# Mutating a nanobody against the copper chaperone PCu(A)C

The target was the copper chaperone PCu(A)C from Betaproteobacteria: MLKKKLYFVLTILVTMLLACSKQAPEISITDNWVRATAEGQEVGAAYMTITSTSDTRLVKVESSASDSVEIHSMIMENGVMKMRMLEQLDLKANTPNKLAPGEFHLMLFDLKKPLKAGETVSFALHFKNQAGKESLVTVSSPILAEQP

The starting nanobody, numbered sequentially along its chain, was: QLQLQESGPGLVKPSETLSLTCTVSGGSISRGGAIWGWIRQPPGKGLEWIGHIFLGGDTFYNPSLENRVTISVDTSKNQFSLKLSSVTAADTAVYYCARAIIPKGGEPSLKLDYRGQGTLVTVSS

Predicted complex (target, then binder):
Amino acid sequence: MLKKKLYFVLTILVTMLLACSKQAPEISITDNWVRATAEGQEVGAAYMTITSTSDTRLVKVESSASDSVEIHSMIMENGVMKMRMLEQLDLKANTPNKLAPGEFHLMLFDLKKPLKAGETVSFALHFKNQAGKESLVTVSSPILAEQP
Amino acid sequence: QLQLQESGPGLVKPSETLSLTCTVSGGSISRGGAIWGWIRQPPGKGLEWIGHIFLGGDTFYNPSLENRVTISVDTSKNQFSLKLSSVTAADTAVYYCARAIIPKGGEPSLKLDYRGQGTLVTVSS
């Protein structure tokens, strides 16, 4: 009787562990798009909403469309607008974090070619949680002439 | 040499709309890597950022003014403009149009690398 109860508990535990391994992705990217550029424009802007089920940090963004991608913020201090490059963006669990015009945004420097409406740009987003675990999310963003 | 020149009425009545145009010469406003903006200096005060626009229409406005300000670009005339609605005497200032380039790595403050000579706009009855 005790051995049967032990096997039953172990079976339940194993089943629960397997079920946990099939949970939804931790990080989701929505409302993502890239501003189309004019001829000769060497800098682009990209926008998205990032939601994570746990506290994490966006620590690096890469794209084949440009030589570097930086996270920028715009802050008003004493009547002066300041633009700052962030080395990381802290993301609160279960809170949509908007990278939108006038807030945080991604700047694409040294564009390799013009960004044309109707095409896409691929991004690799690198995250690091409080324990130092790294994760990578890739997303394809449409290029748009106007904010959706 | 890139040159910026403000134009528009120097006198505006209270409650009306202040409207200024910046004409760019010696270079194309369509050339990438730049932002185009407006700043002002009220009498006896420091510079105040009004807002700027990326080519393609992304605008960034001073929150204290955002309900009253519109910045737009006319690439066919190589110009960009400022409209500030519902003006009062507090809007009397020297207005400058300007260009800045966003450097890699950012800067603590956005500094204008080219600006116009400035135009005084007085809000008075």

All structures and effects on binding described here were computed, so they are plausible estimates rather than measurements.

## S30T

Ser30, in the binder's CDR1, grazed target Ala38 and Glu39. Replacing it with threonine left predicted binding about the same, and the starting design remained the running best. Thr30 only skimmed target Glu39, Gly40 and Gln41, so its extra methyl group probably found little to hold. Binder Ile102 also lost its packing against target Phe109.

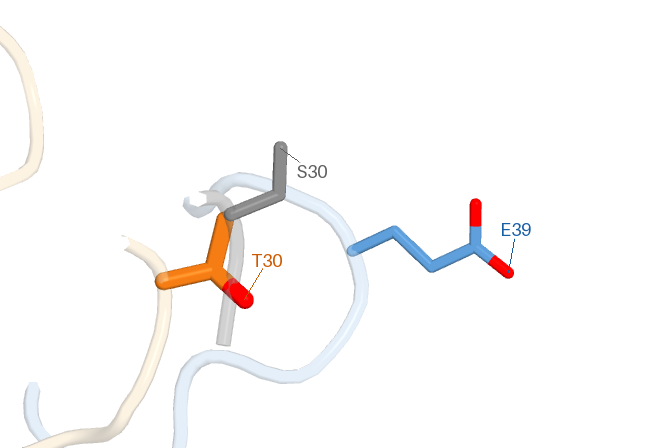
S30T beside target Glu39, with the old side chain gray, the new one orange and the target blue. In every panel, a dashed line is a polar contact in that particular model; the text counts only contacts that most of the models share.

## F60L+G105D

CDR2 Phe60 rested against target Met74, Pro101, Gly102 and His105, while the backbone of CDR3 Gly105 hydrogen-bonded to target Glu70. With leucine and aspartate in their places, predicted affinity fell sharply. No reliable pose emerged, but an aspartate could plausibly have repelled Glu70.

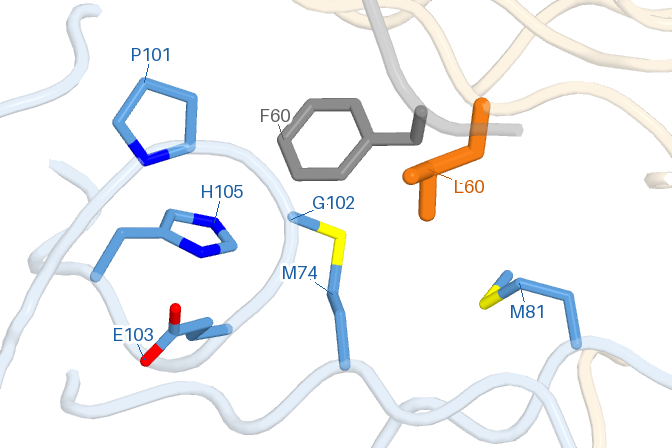
F60L with target Met74, Pro101, Gly102 and His105.

## R31D+G105S

Aspartate replaced CDR1 Arg31, which had no consistent target contact, and serine replaced binder Gly105, the partner of target Glu70. The design scored below the running best and could not be placed with confidence. Even a small side chain at 105 may have disturbed the loop, although the charge reversal at 31 could also have contributed.

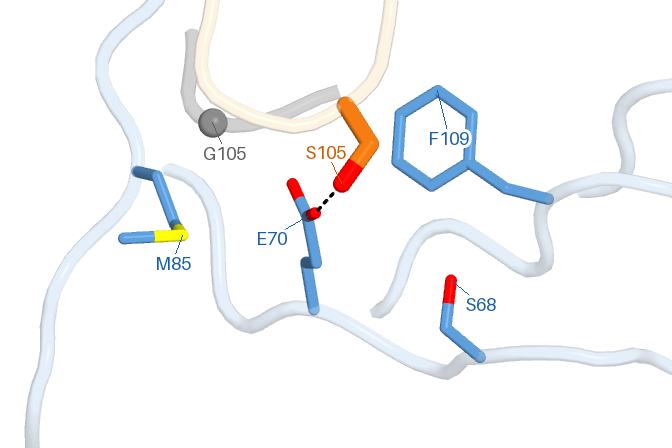
G105S with target Ser68, Glu70, Met85 and Phe109.

## G32Y+I102W+K104Y

Three binder positions became aromatic. CDR1 Gly32 had brushed target Gly40 to Glu42. In CDR3, Ile102 had lain against target Met83, Met107 and Phe109, and Lys104 had touched Phe109 and formed a salt bridge with target Asp110. The modelled interface deteriorated greatly, leaving no dependable pose. Crowding and loss of the charge pair were both possible causes.

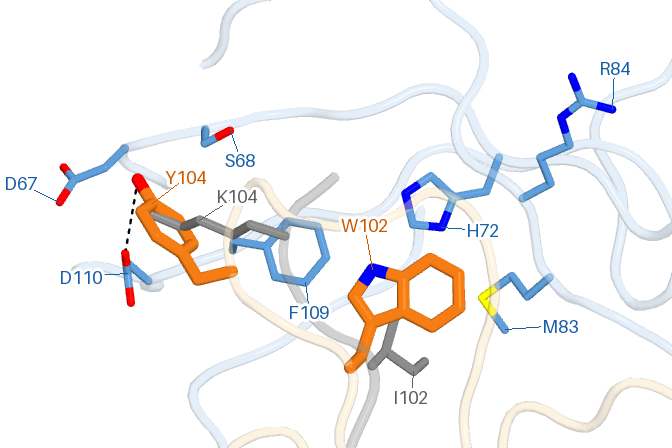
I102W+K104Y with target Met83, Phe109 and Asp110.

## F54Y+P103T+G106K

This design altered CDR2 Phe54, which contacted target Met107, and two lightly engaged CDR3 residues: Pro103, near target His72 and Phe109, and Gly106, near target Glu70, His72, Met83 and Met85. Predicted binding was weaker. The pose was too uncertain to show whether the added hydroxyl or the altered CDR3 was responsible.

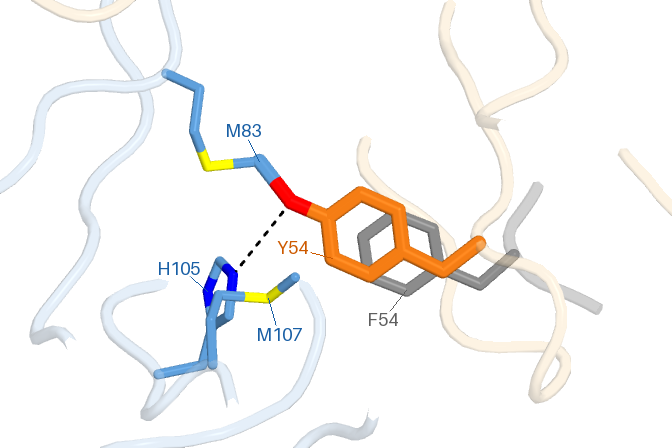
F54Y with target Met83, His105 and Met107.

## K104L+E107V

Two charged CDR3 residues became hydrophobic: Lys104, which met target Phe109 and Asp110, and Glu107, which shared a backbone hydrogen bond with target Met83. The design scored far below the running best, with no trustworthy pose. Leucine, like tyrosine earlier, could not form a salt bridge with Asp110, suggesting that the lysine mattered, though neither design isolated it.

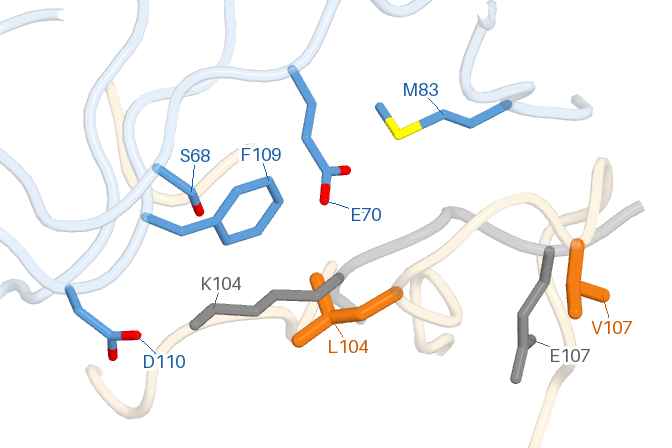
K104L+E107V with target Met83, Phe109 and Asp110.

## G56W

CDR2 Gly56, whose backbone hydrogen-bonded to target Arg35, became tryptophan. Predicted affinity was essentially unchanged, and the mutation was set aside. The indole lay against target Arg35, Gln41 and Ala45, but contacts shifted elsewhere: binder Phe54 exchanged target Met107 for Met83, and binder Trp49 lost its backbone bond to target Gly79. Gains and losses may have cancelled.

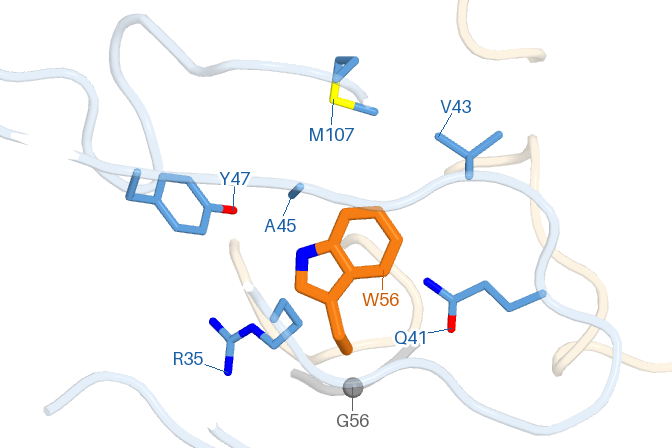
G56W with target Arg35, Gln41 and Ala45.

## F60G+E107R+P108V

Binder Phe60 gave up the ring that touched target Met74, Pro101, Gly102 and His105. Also replaced were binder Glu107, backbone-bonded to target Met83, and binder Pro108, which skimmed target Lys82 to Arg84. The design scored about level with the running best and was not kept. Gly60 and Arg107 made no lasting contacts, and Val108 only grazed target Met83 and Arg84. The ring thus seemed dispensable here, casting more suspicion on G105D in F60L+G105D.

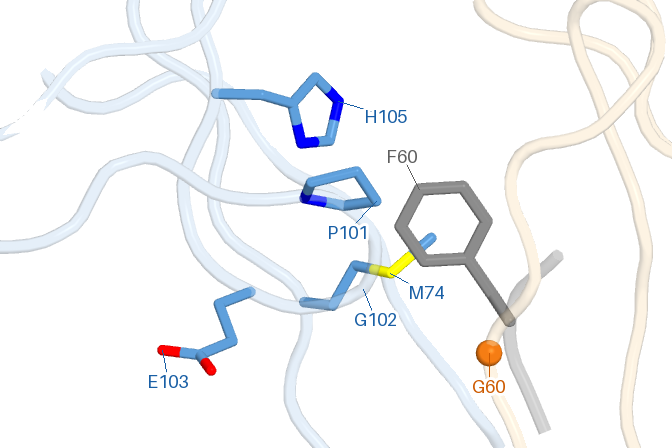
F60G with target Met74, Pro101, Gly102 and His105.

## D58P+L110Y

CDR2 Asp58 formed a salt bridge with target Arg35 and a hydrogen bond with target Tyr47. CDR3 Leu110 held target Met81 through packing and a backbone hydrogen bond. With proline and tyrosine substituted, predicted binding was much weaker and the pose unresolved. Losing the carboxylate was a likely cost, though the bulkier tyrosine may also have fitted poorly.

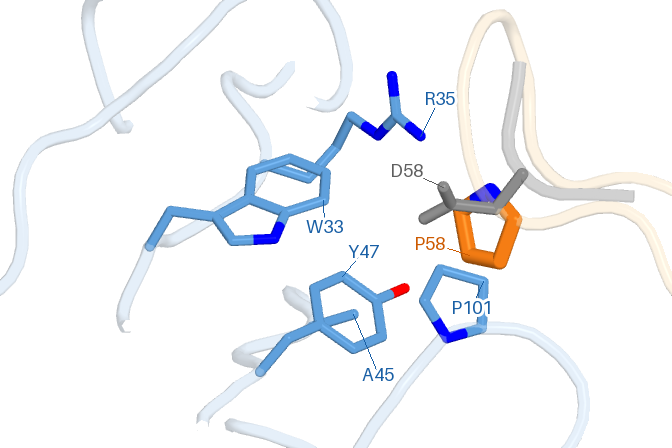
D58P, laid onto the earlier design's pose, with target Arg35, Tyr47 and Pro101.

## G106E+S109P

In CDR3, Gly106 lightly touched target Glu70, His72, Met83 and Met85, and Ser109 leaned on target Lys82. When they became glutamate and proline, the modelled interface improved, giving a new running best. Pro109 packed against target Lys82 and Arg84, and binder Pro103 now reached target Met83. Proline restricts the backbone and may have steadied the loop. Glu106 sat near the like charge of target Glu87, which offered no evident benefit, but the two effects were not separated.

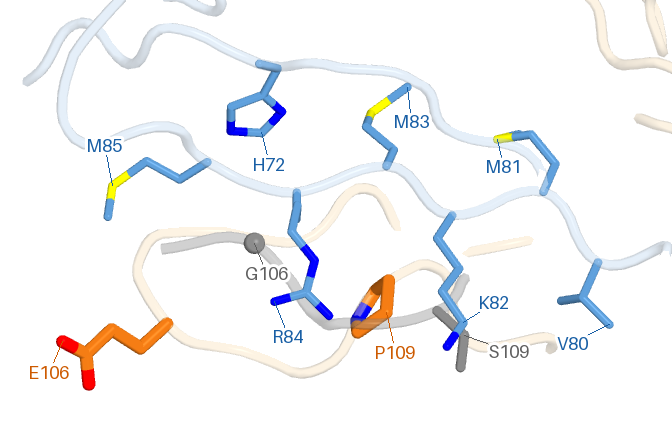
G106E+S109P with target Lys82, Met83, Arg84 and Met85.

## P103I+P109S

Two CDR3 prolines were replaced: Pro103, against target Met83, and Pro109, against target Lys82 and Arg84. Predicted affinity fell steeply, and no convincing pose remained. The result fitted the idea that these rings supported the loop's shape, without revealing which mattered more.

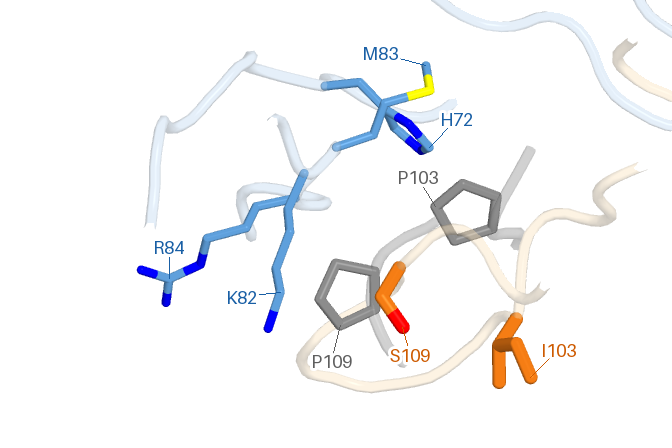
P103I+P109S with target His72, Lys82, Met83 and Arg84.

## G57V+T59S+F60Y

In CDR2, Gly57 grazed target Arg35, Thr59 grazed target Pro101 and Gly102, and Phe60 rested on target Met74 and Gly102. Mutating all three made the modelled interface deteriorate severely, and the new contacts were uncertain. Valine may have strained a turn suited to glycine, but the other mutations could not be excluded.

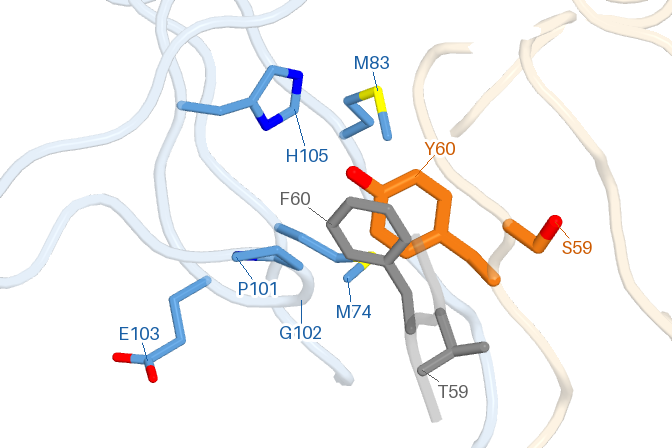
T59S+F60Y with target Met74, Pro101, Gly102 and His105.

## G33A

CDR1 Gly33, in slight contact with target Val43, became alanine. Predicted binding was stronger, and this design became the running best. Ala33 packed against Val43, while neighbouring binder Gly32 gained a backbone hydrogen bond with target Glu42. A single methyl group earned the credit, probably by adding hydrophobic contact and settling the loop.

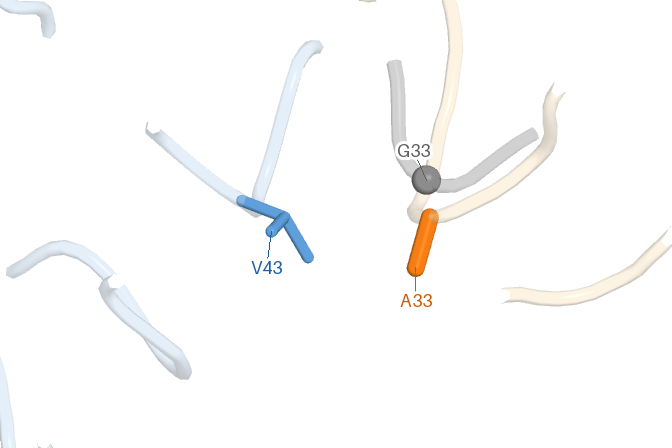
G33A beside target Val43.

## S30T+L55I+G56W

Binder Ser30 skimmed target Ala38 to Gln41. In CDR2, Leu55 lay against target Gln41 and Ala45, and Gly56 now only brushed target Arg35 and Gln41. With threonine, isoleucine and tryptophan at these positions, predicted affinity rose, and all three were carried forward.

Thr30 packed against target Ala38 and hydrogen-bonded to the backbones of target Glu39 and Gln41. Ile55 kept the Gln41 contact. Trp56 spread across target Arg35, Gln41, Val43, Ala45 and Met107, with hydrogen bonds to target Tyr47 and, through its own backbone, Arg35. An indole suits such a mixed surface because it combines a broad nonpolar face with a hydrogen-bond donor. Since S30T and G56W had each been neutral alone, the gain presumably depended on their combination, on L55I or on the mutations already adopted.

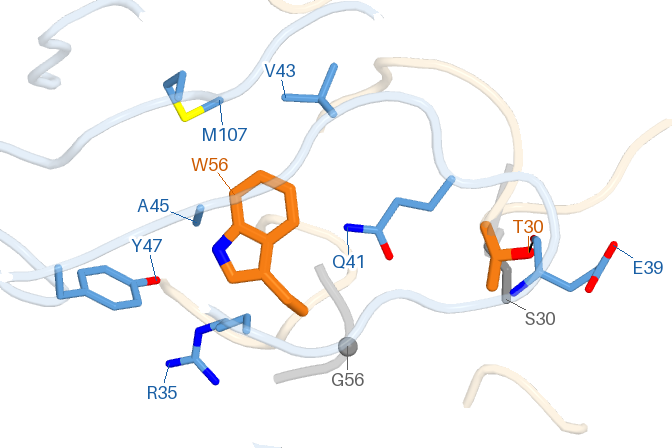
S30T+G56W with target Arg35, Glu39, Gln41, Val43 and Tyr47.

## G105D+E106Y

Binder Gly105 still bonded through its backbone to target Glu70, whereas binder Glu106 had no steady partner. The design with aspartate and tyrosine here scored below the running best. Tyr106 packed against target Met83 and hydrogen-bonded to its backbone, but Asp105 sat close to the negative Glu70, and binder Thr30 lost its hold on target Ala38 and Glu39. Repulsion and these losses probably outweighed the new contacts.

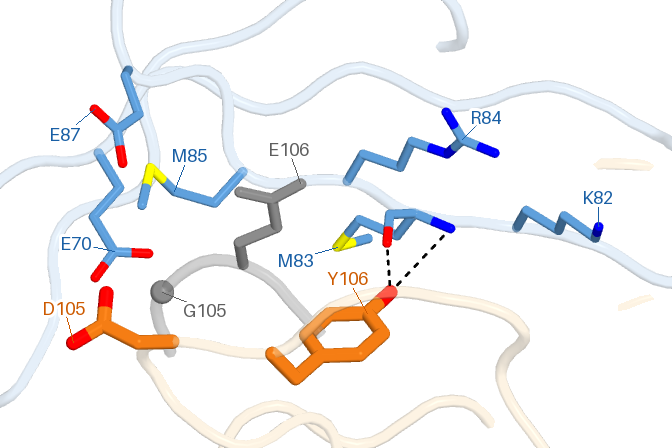
G105D+E106Y with target Glu70, Met83 and Glu87.

## G32W

CDR1 Gly32 by now formed backbone hydrogen bonds with target Gly40 and Glu42. Tryptophan in its place made predicted binding far weaker. Trp32 kept neither bond and merely grazed Glu42, while binder His52 lost contact with target Met74. The close approach of the two backbones apparently left no room for a large ring, consistent with the earlier design containing G32Y.

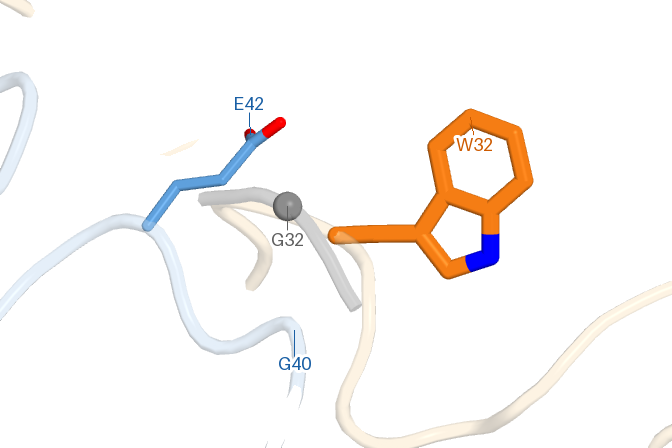
G32W with target Gly40 and Glu42.

## R31L+F54W

Binder Arg31 lay against target Gly40, and binder Phe54 against target Met83, His105 and Met107. On changing them to leucine and tryptophan, the modelled interface deteriorated markedly. Both new residues kept the same partners, and binder Ile102 even gained contact with target Met83, so the contacts did not explain the loss.

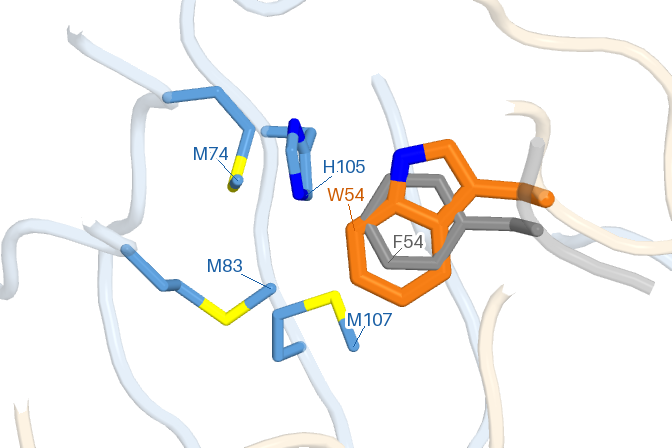
F54W with target Met74, Met83, His105 and Met107.

## R31Y

Binder Arg31, resting on target Gly40, was changed alone to tyrosine. Predicted affinity fell. Tyr31 still touched Gly40, although binder His52 lost its packing on target Met74. Arginine's charge may have suited the acidic target loop bearing Glu39 and Glu42, which would also fit the designs containing R31D and R31L, but it formed no salt bridge in the modelled complex.

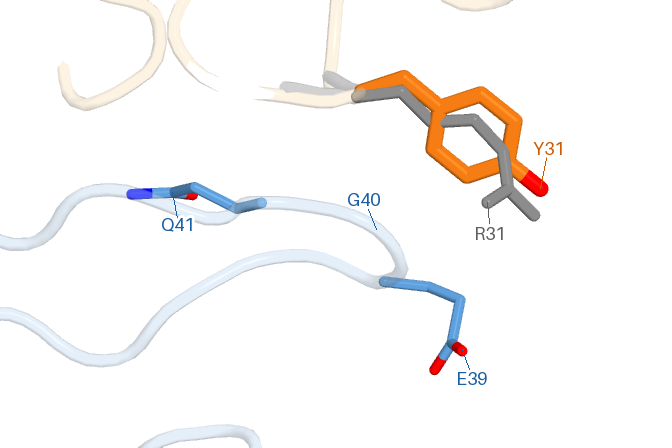
R31Y with target Glu39, Gly40 and Gln41.

## S30T+G33A+L55I+G56W+G106E+S109P

The overall best design combined G106E+S109P, G33A and S30T+L55I+G56W. It scored far above the starting nanobody, and its interface was predicted with moderate confidence.

Its sequence was: QLQLQESGPGLVKPSETLSLTCTVSGGSITRGAAIWGWIRQPPGKGLEWIGHIFIWGDTFYNPSLENRVTISVDTSKNQFSLKLSSVTAADTAVYYCARAIIPKGEEPPLKLDYRGQGTLVTVSS

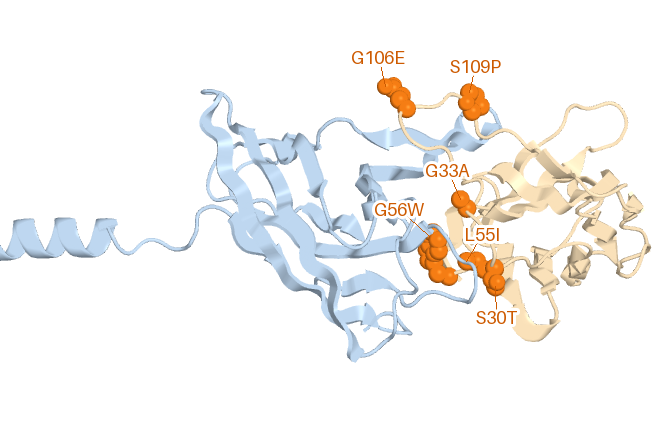
The whole final complex, with the target pale blue, the binder pale orange and the side chains that differ from the start as orange spheres.

Against this target, the predictions favored a binder that engaged all three CDRs. In CDR1, they favored compact residues along target Ala38 to Val43: threonine at 30 and glycine at 32 for hydrogen bonds, and alanine at 33, the only mutation to help on its own. Arginine was preferred at 31.

In CDR2, the favored design placed phenylalanine at 54 against target Met83, His105 and Met107, a broad aromatic at 56 across target Arg35, Val43 and Ala45, and a carboxylate at 58 beside target Arg35 and Tyr47. Binder Trp49 and His52 covered target Met81 and Met74, respectively, while binder Phe60 appeared less important.

In CDR3, the predictions favored hydrophobic residues at 102 and 110 against target methionines and Phe109, prolines at 103 and 109, lysine at 104 for target Asp110, and glycine at 105 beside target Glu70. They disfavored a bulky ring at binder position 32 and tyrosine at 31. Less certainly, because the evidence came from combined mutations, they also argued against an acid at 105, a larger ring at 54 and the loss of either salt bridge.